User: The target is a tail assembly chaperone, with this sequence: MLVKINGKKLHLTTFEVETTVKNVRACLKAQKVFAKLSIAINKVKDDDDQSILDVLTAQENLLDEEEKFLKKILHLSDAQVDKIEDSAPEDVSEFVTDLIGKILQVDDSKSDND

The starting design is a 69-residue minibinder: SREEKRRRLIAKAEELIEKVKEVEGMPEDEKEEYLEILYEIKERLEEGKILIHYESFLKVLAFVVEQNQ

The predicted pose of the binder on its target:
């Protein structure tokens, strides 16, 4: 089964991605990193320097893992990776989240979290 | 409803905690990492927080655990 994702917002093309077990396992690795960031954010305290550092560490790791994920699953060239590196972090994360949602057939286009 | 979704996700996290403990072929350090994440997600959900990434993580982990049994 193939899913399509439009990469225009990151100045990329439209990709077709197979919903293989290999690609689902890649999605799990990415979702693990997202979950760890969400946990770190939910545990932050303004007077706890370590909790703030944990968020910063998780955010840096998220950016790195998002790039690796996209390069692997979309088979990106180095030039396409450069375009990701020039994009706003929020746009990259939104794109990754949308792609994972399509591969897993999960309707998570909205967030109800405060 | 949000409360119903939260309760379903808590129940799913509890189910996965037990399944991960018993999954074969997964290294023990990997099991421990997933269990830590699952307990944290459960605690956040019990505090009334529902995040998209929690639901997606639970669904993907469930799929992977099922494939390895």

How does it sit on the target?

Expert: The binder is helical, and the prediction finds no reliable placement for it on the target. All structures and outcomes here are computed, not measured.

User: What happens with leucine in place of the binder's Asn68?

Expert: Asn68 lies at the end of helix 3, with no contacts that can be trusted. Predicted binding is essentially unchanged. The placement stays uncertain with the more hydrophobic side chain, and the starting design remains the parent, the best so far on which each change is made.

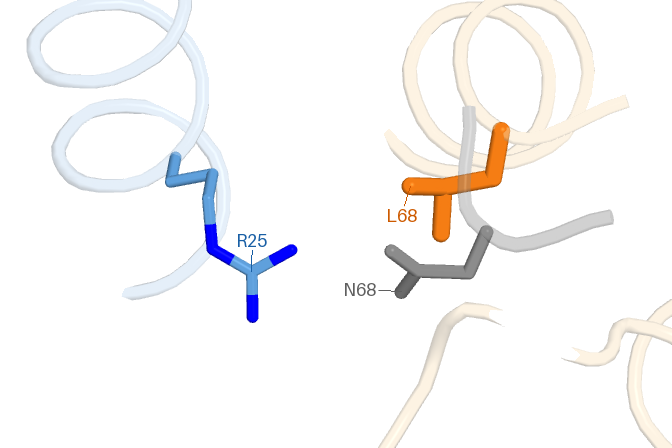
Leucine in place of Asn68 near target Arg25, with the old side chain gray, the new one orange and the target's residues blue. These views use one predicted model apiece and draw its polar contacts as dashes; only those that persist from model to model count as bonds in the text.

User: And glutamine in place of Phe57?

Expert: Phe57 is also in helix 3, with no assignable partner in this parent. The design ranks worse and still has no settled position. Losing a large hydrophobic ring may be the cost, though no contacts confirm it. Phenylalanine stays.

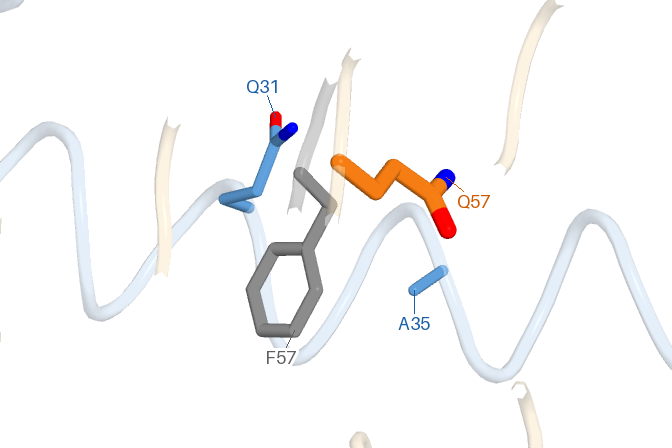
Glutamine in place of Phe57, with target Gln31 and Ala35 and the old binder overlaid on the new pose.

User: What about arginine in place of Leu51?

Expert: Leu51 sits in a loop, its target neighbors unknown. The design ranks about level with the parent. Adding a positive charge here leaves the placement unresolved, and the change is not kept.

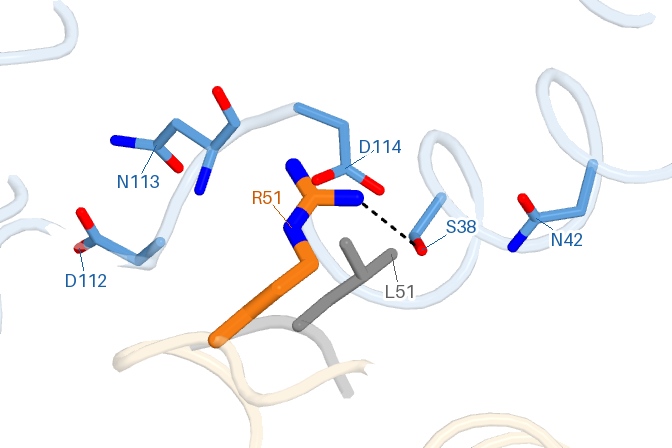
Arginine in place of Leu51, with target Ser38, Asn42, Asp112, Asn113 and Asp114.

User: What does glutamine in place of Glu40 do?

Expert: Glu40 is in helix 2, again without dependable contacts. Predicted binding is greatly improved, and this design becomes the parent. The binder now has a credible position, with Gln40 resting against the target's Ile39. Glutamine has nearly glutamate's shape but no charge, so it is probably easier to shield from water beside a hydrophobic side chain.

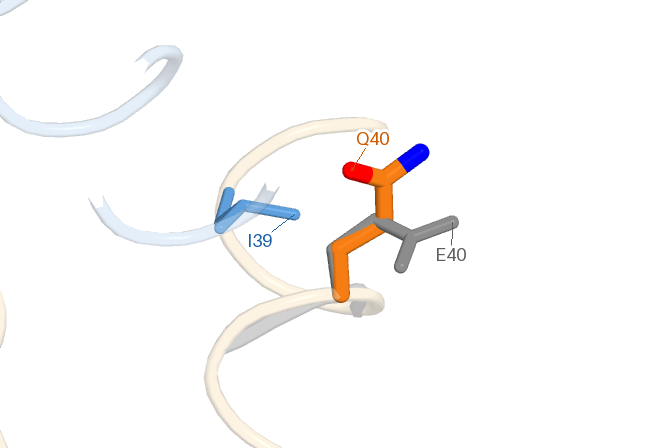
Glutamine in place of Glu40, with target Ile39 and the old binder overlaid on the new pose.

User: How does alanine in place of Ile37 fare?

Expert: Ile37, in helix 2, lies against the target's Lys36. Predicted affinity is far lower, and the binder can no longer be placed reliably. Lysine has a long hydrocarbon stem, which isoleucine can cover and alanine is probably too short to reach. Ile37 stays.

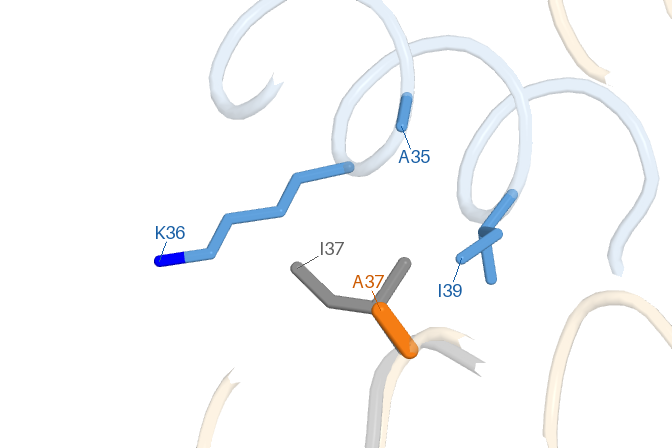
Alanine in place of Ile37, superimposed on the parent's pose, with target Ala35, Lys36 and Ile39.

User: And lysine in place of Glu55?

Expert: Glu55, in helix 3, sits near another negative charge, the target's Asp108. The design ranks far worse and loses its defined position, so glutamate is retained. Reversing the charge might have been expected to relieve repulsion, and the contacts do not explain the result.

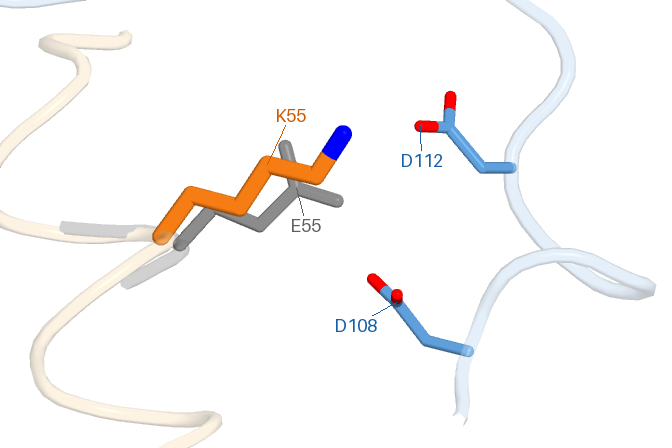
Lysine in place of Glu55, superimposed on the parent's pose, with target Asp108 and Asp112.

User: What about methionine in place of Arg44?

Expert: Arg44, in helix 2, touches the target's Asn42 and Lys43. This design is expected to be a stronger binder and becomes the parent, carrying Gln40 with it. Met44 lies against Asn42 alone. The gain may come from removing a positive charge beside Lys43 while keeping a long, flexible side chain.

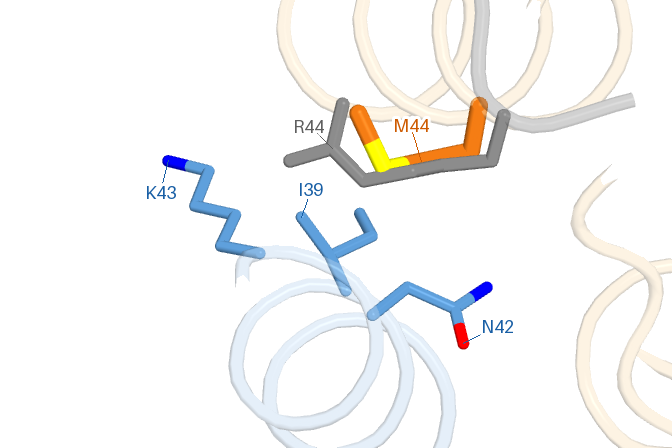
Methionine in place of Arg44, with target Ile39, Asn42 and Lys43.

User: What happens with isoleucine in place of Phe57?

Expert: In this parent, Phe57 nestles against the target's Gln31, Lys32 and Ala35. Predicted binding is sharply reduced, and the placement becomes uncertain. Glutamine also did worse here, so the site seems to need the size and flat shape of the ring, which a branched hydrophobic residue cannot supply. Phe57 stays.

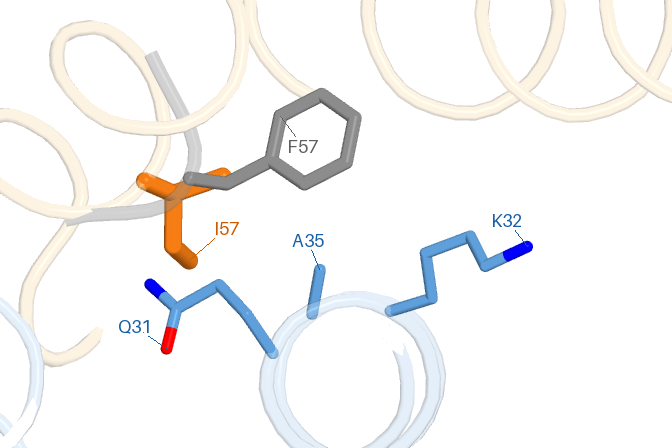
Isoleucine in place of Phe57, with target Gln31, Lys32 and Ala35.

User: And phenylalanine in place of Lys49?

Expert: Lys49, in the loop, touches the target's Asn42 and hydrogen-bonds to its backbone. Predicted affinity is about the same, so the parent stands. The ring still meets Asn42, without the hydrogen bond. Elsewhere, binder Ile37 gains target Lys32, while binder Leu51 and Phe63 lose target Ser38 and Leu28, respectively. The hydrogen bond appears dispensable.

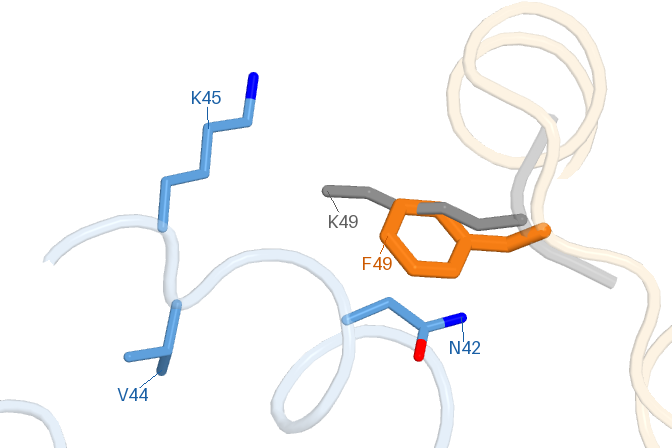
Phenylalanine in place of Lys49, with target Asn42, Val44 and Lys45.

User: What does arginine in place of Ser56 do?

Expert: Ser56, in helix 3, hydrogen-bonds to the target's Gln31 and touches Thr97. The design ranks far worse and is set aside. Arginine contacts both residues, bonds to the backbone of Thr97 and forms a salt bridge with target Asp107. However, the Gln31 hydrogen bond disappears, and binder Phe63 loses target Leu28 and Leu104. The long side chain probably disturbs hydrophobic packing worth more than its new polar contacts.

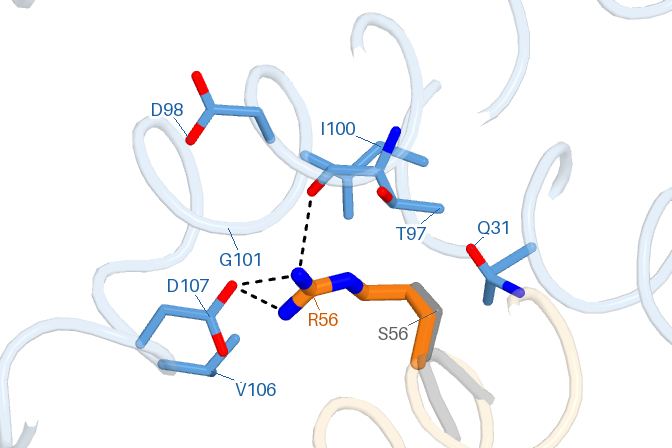
Arginine in place of Ser56, with target residues including Gln31, Thr97 and Asp107.

User: How about isoleucine in place of Tyr34?

Expert: Tyr34, in helix 2, leans on the target's Lys32. A weaker binder is expected, so tyrosine stays. Ile34 makes no consistent target contact, and binder Phe63 loses target Leu28. Binder Glu30 gains a salt bridge to Lys32, Ile37 also reaches that lysine, and Lys59 meets target Val106, but these apparently do not make up for the losses.

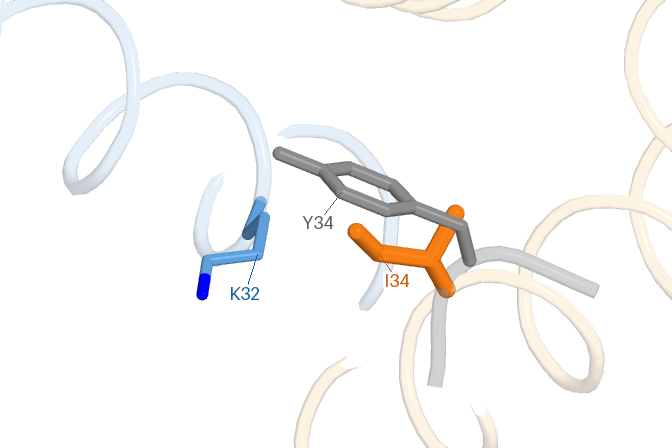
Isoleucine in place of Tyr34, with target Lys32.

User: And leucine in place of Ile50?

Expert: Ile50 is a loop residue with no lasting hold on the target. Predicted binding is effectively unchanged, and the parent is kept. Leucine does not engage the target either, which may be why this conservative swap matters so little.

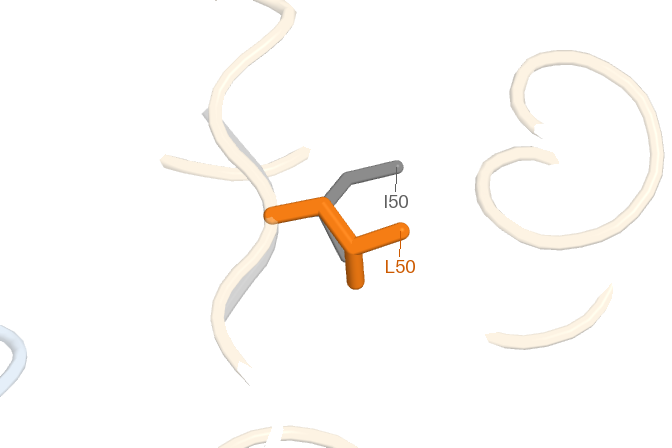
Leucine in place of Ile50, with no target residue near enough to show.

User: What about arginine in place of Tyr54?

Expert: Tyr54, in helix 3, covers the target's Ser38 and Ile39 and hydrogen-bonds to Asn42 and the backbone of Ser38. Predicted affinity is much lower, with no trustworthy placement left. Arginine can donate hydrogen bonds, but probably cannot reproduce a rigid ring that both packs and positions a hydroxyl. Tyr54 is retained.

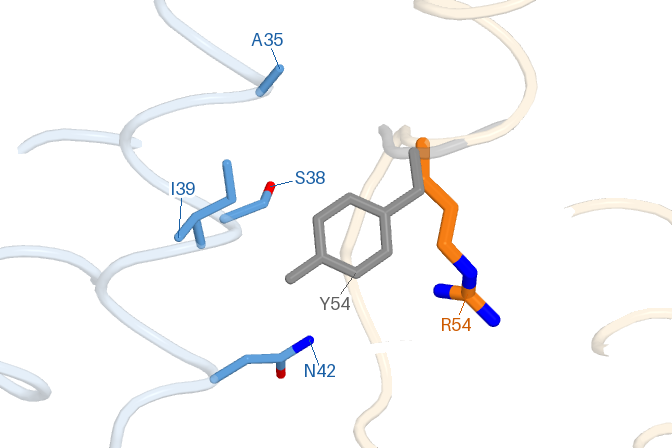
Arginine in place of Tyr54, superimposed on the parent's pose, with target Ala35, Ser38, Ile39 and Asn42.

User: What happens with alanine in place of Leu61?

Expert: Leu61, in helix 3, has no consistent contact with the target. The design ranks far better and becomes the parent. Ala61 has no steady partner either, but other contacts shift. Binder His53 gains a hydrogen bond to target Gln31, and binder Glu33 and Ile37 settle against target Lys32. Binder Leu51 and Val60 give up target Ser38 and Leu104, respectively. The effect looks indirect: a smaller side chain may let the helices adjust to fit the target.

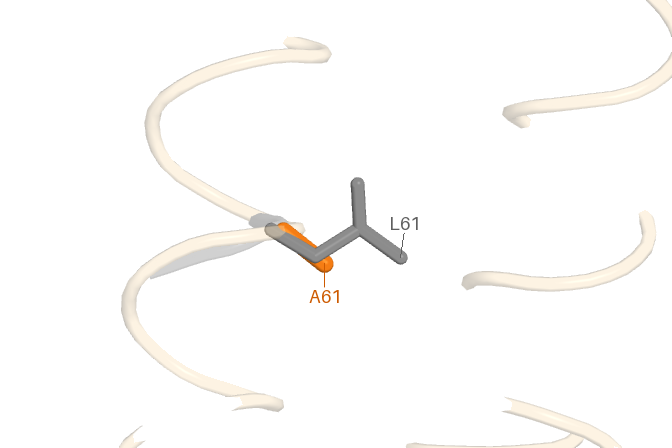
Alanine in place of Leu61, with no target residue close enough to appear.

User: And phenylalanine in place of Val64?

Expert: Val64, in helix 3, sits against the target's Leu28. Predicted binding is reduced, so valine stays. The ring only grazes Leu28, although binder Glu30 gains a salt bridge with target Lys32. Phenylalanine is probably too bulky to settle where valine fits.

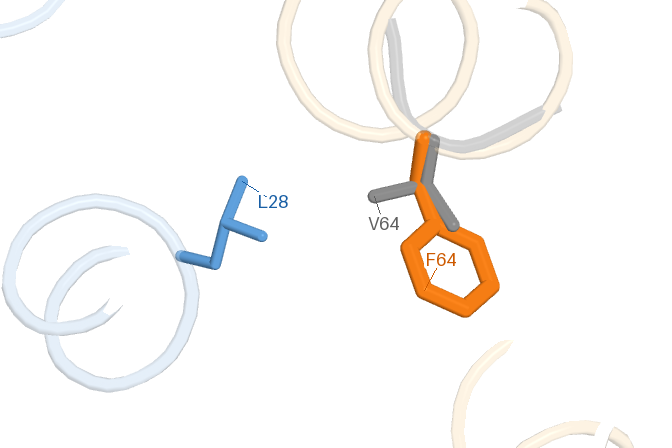
Phenylalanine in place of Val64, with target Leu28.

User: How does leucine in place of Phe63 fare?

Expert: Phe63, in helix 3, spans a hydrophobic patch made of the target's Val24, Leu28, Leu104 and Val106. The design is expected to be a weaker binder and is not carried forward. Leucine reaches only Val106. Binder His53 loses its bond to target Gln31 and its contact with Ser93, while binder Val60 trades target Leu28 for Leu104 and binder Leu51 regains target Ser38. Leucine seems too small to bridge the patch.

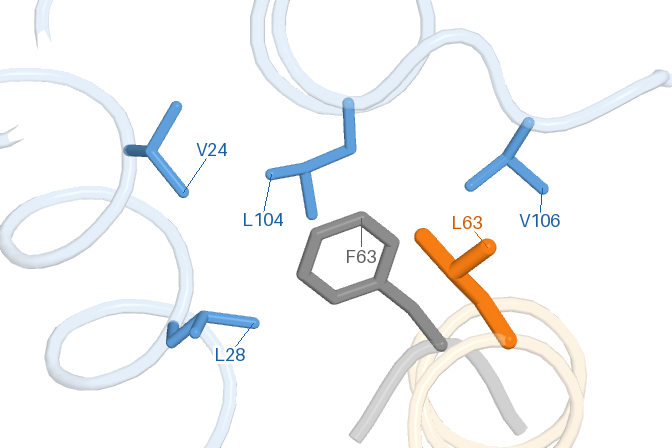
Leucine in place of Phe63, with target Val24, Leu28, Leu104 and Val106.

User: What about asparagine in place of Ser56?

Expert: Ser56 still hydrogen-bonds to the target's Gln31 and touches Thr97. The design ranks about the same, so the parent stands. Asparagine preserves both interactions and also packs against Gln31, though binder Ile41 and His53 lose target Ile39 and Ser93, respectively. Set beside the arginine result, this suggests that the site suits a compact polar residue able to bond to Gln31.

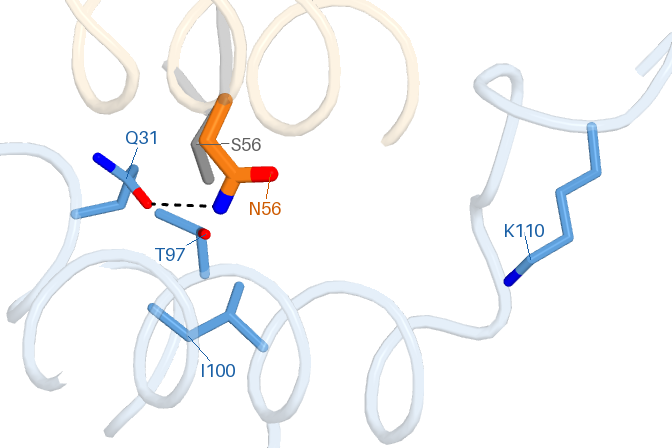
Asparagine in place of Ser56, with target Gln31, Thr97, Ile100 and Lys110.

User: Which design is best overall, and what does this target want from a binder?

Expert: The best has glutamine in place of Glu40, methionine in place of Arg44 and alanine in place of Leu61. It ranks far better than the start and has a confidently predicted interface.

Its sequence is: SREEKRRRLIAKAEELIEKVKEVEGMPEDEKEEYLEILYQIKEMLEEGKILIHYESFLKVAAFVVEQNQ

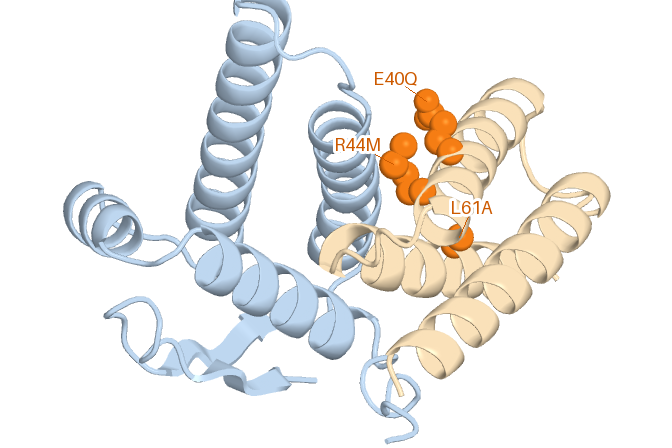
The whole complex, with the target pale blue, the binder pale orange and the changed side chains Gln40, Met44 and Ala61 as orange spheres.

The predictions favor an interface carried by binder helices 2 and 3. On helix 3, they favor aromatic rings at three positions: Tyr54 against target Ser38 and Ile39, Phe57 against target Gln31, Lys32 and Ala35, and Phe63 across the hydrophobic patch around target Leu28. Compact Val64 suits the edge of that patch. Position 56 does best with a small polar residue, serine or asparagine, which joins binder His53 in hydrogen-bonding to target Gln31. Alanine is preferred to leucine at 61, apparently for indirect reasons.

On helix 2, the predictions favor Tyr34 and Ile37 for packing against the target's Lys32 and Lys36, and uncharged Gln40 and Met44 facing its Ile39, Asn42 and Lys43.

They argue against replacing the interface rings, shrinking Ile37, adding bulk at 56 or 64, or reversing the charge of Glu55, despite its acidic neighbor on the target. A new salt bridge alone is a poor guide, since designs that gain one while losing packing have lower predicted affinity.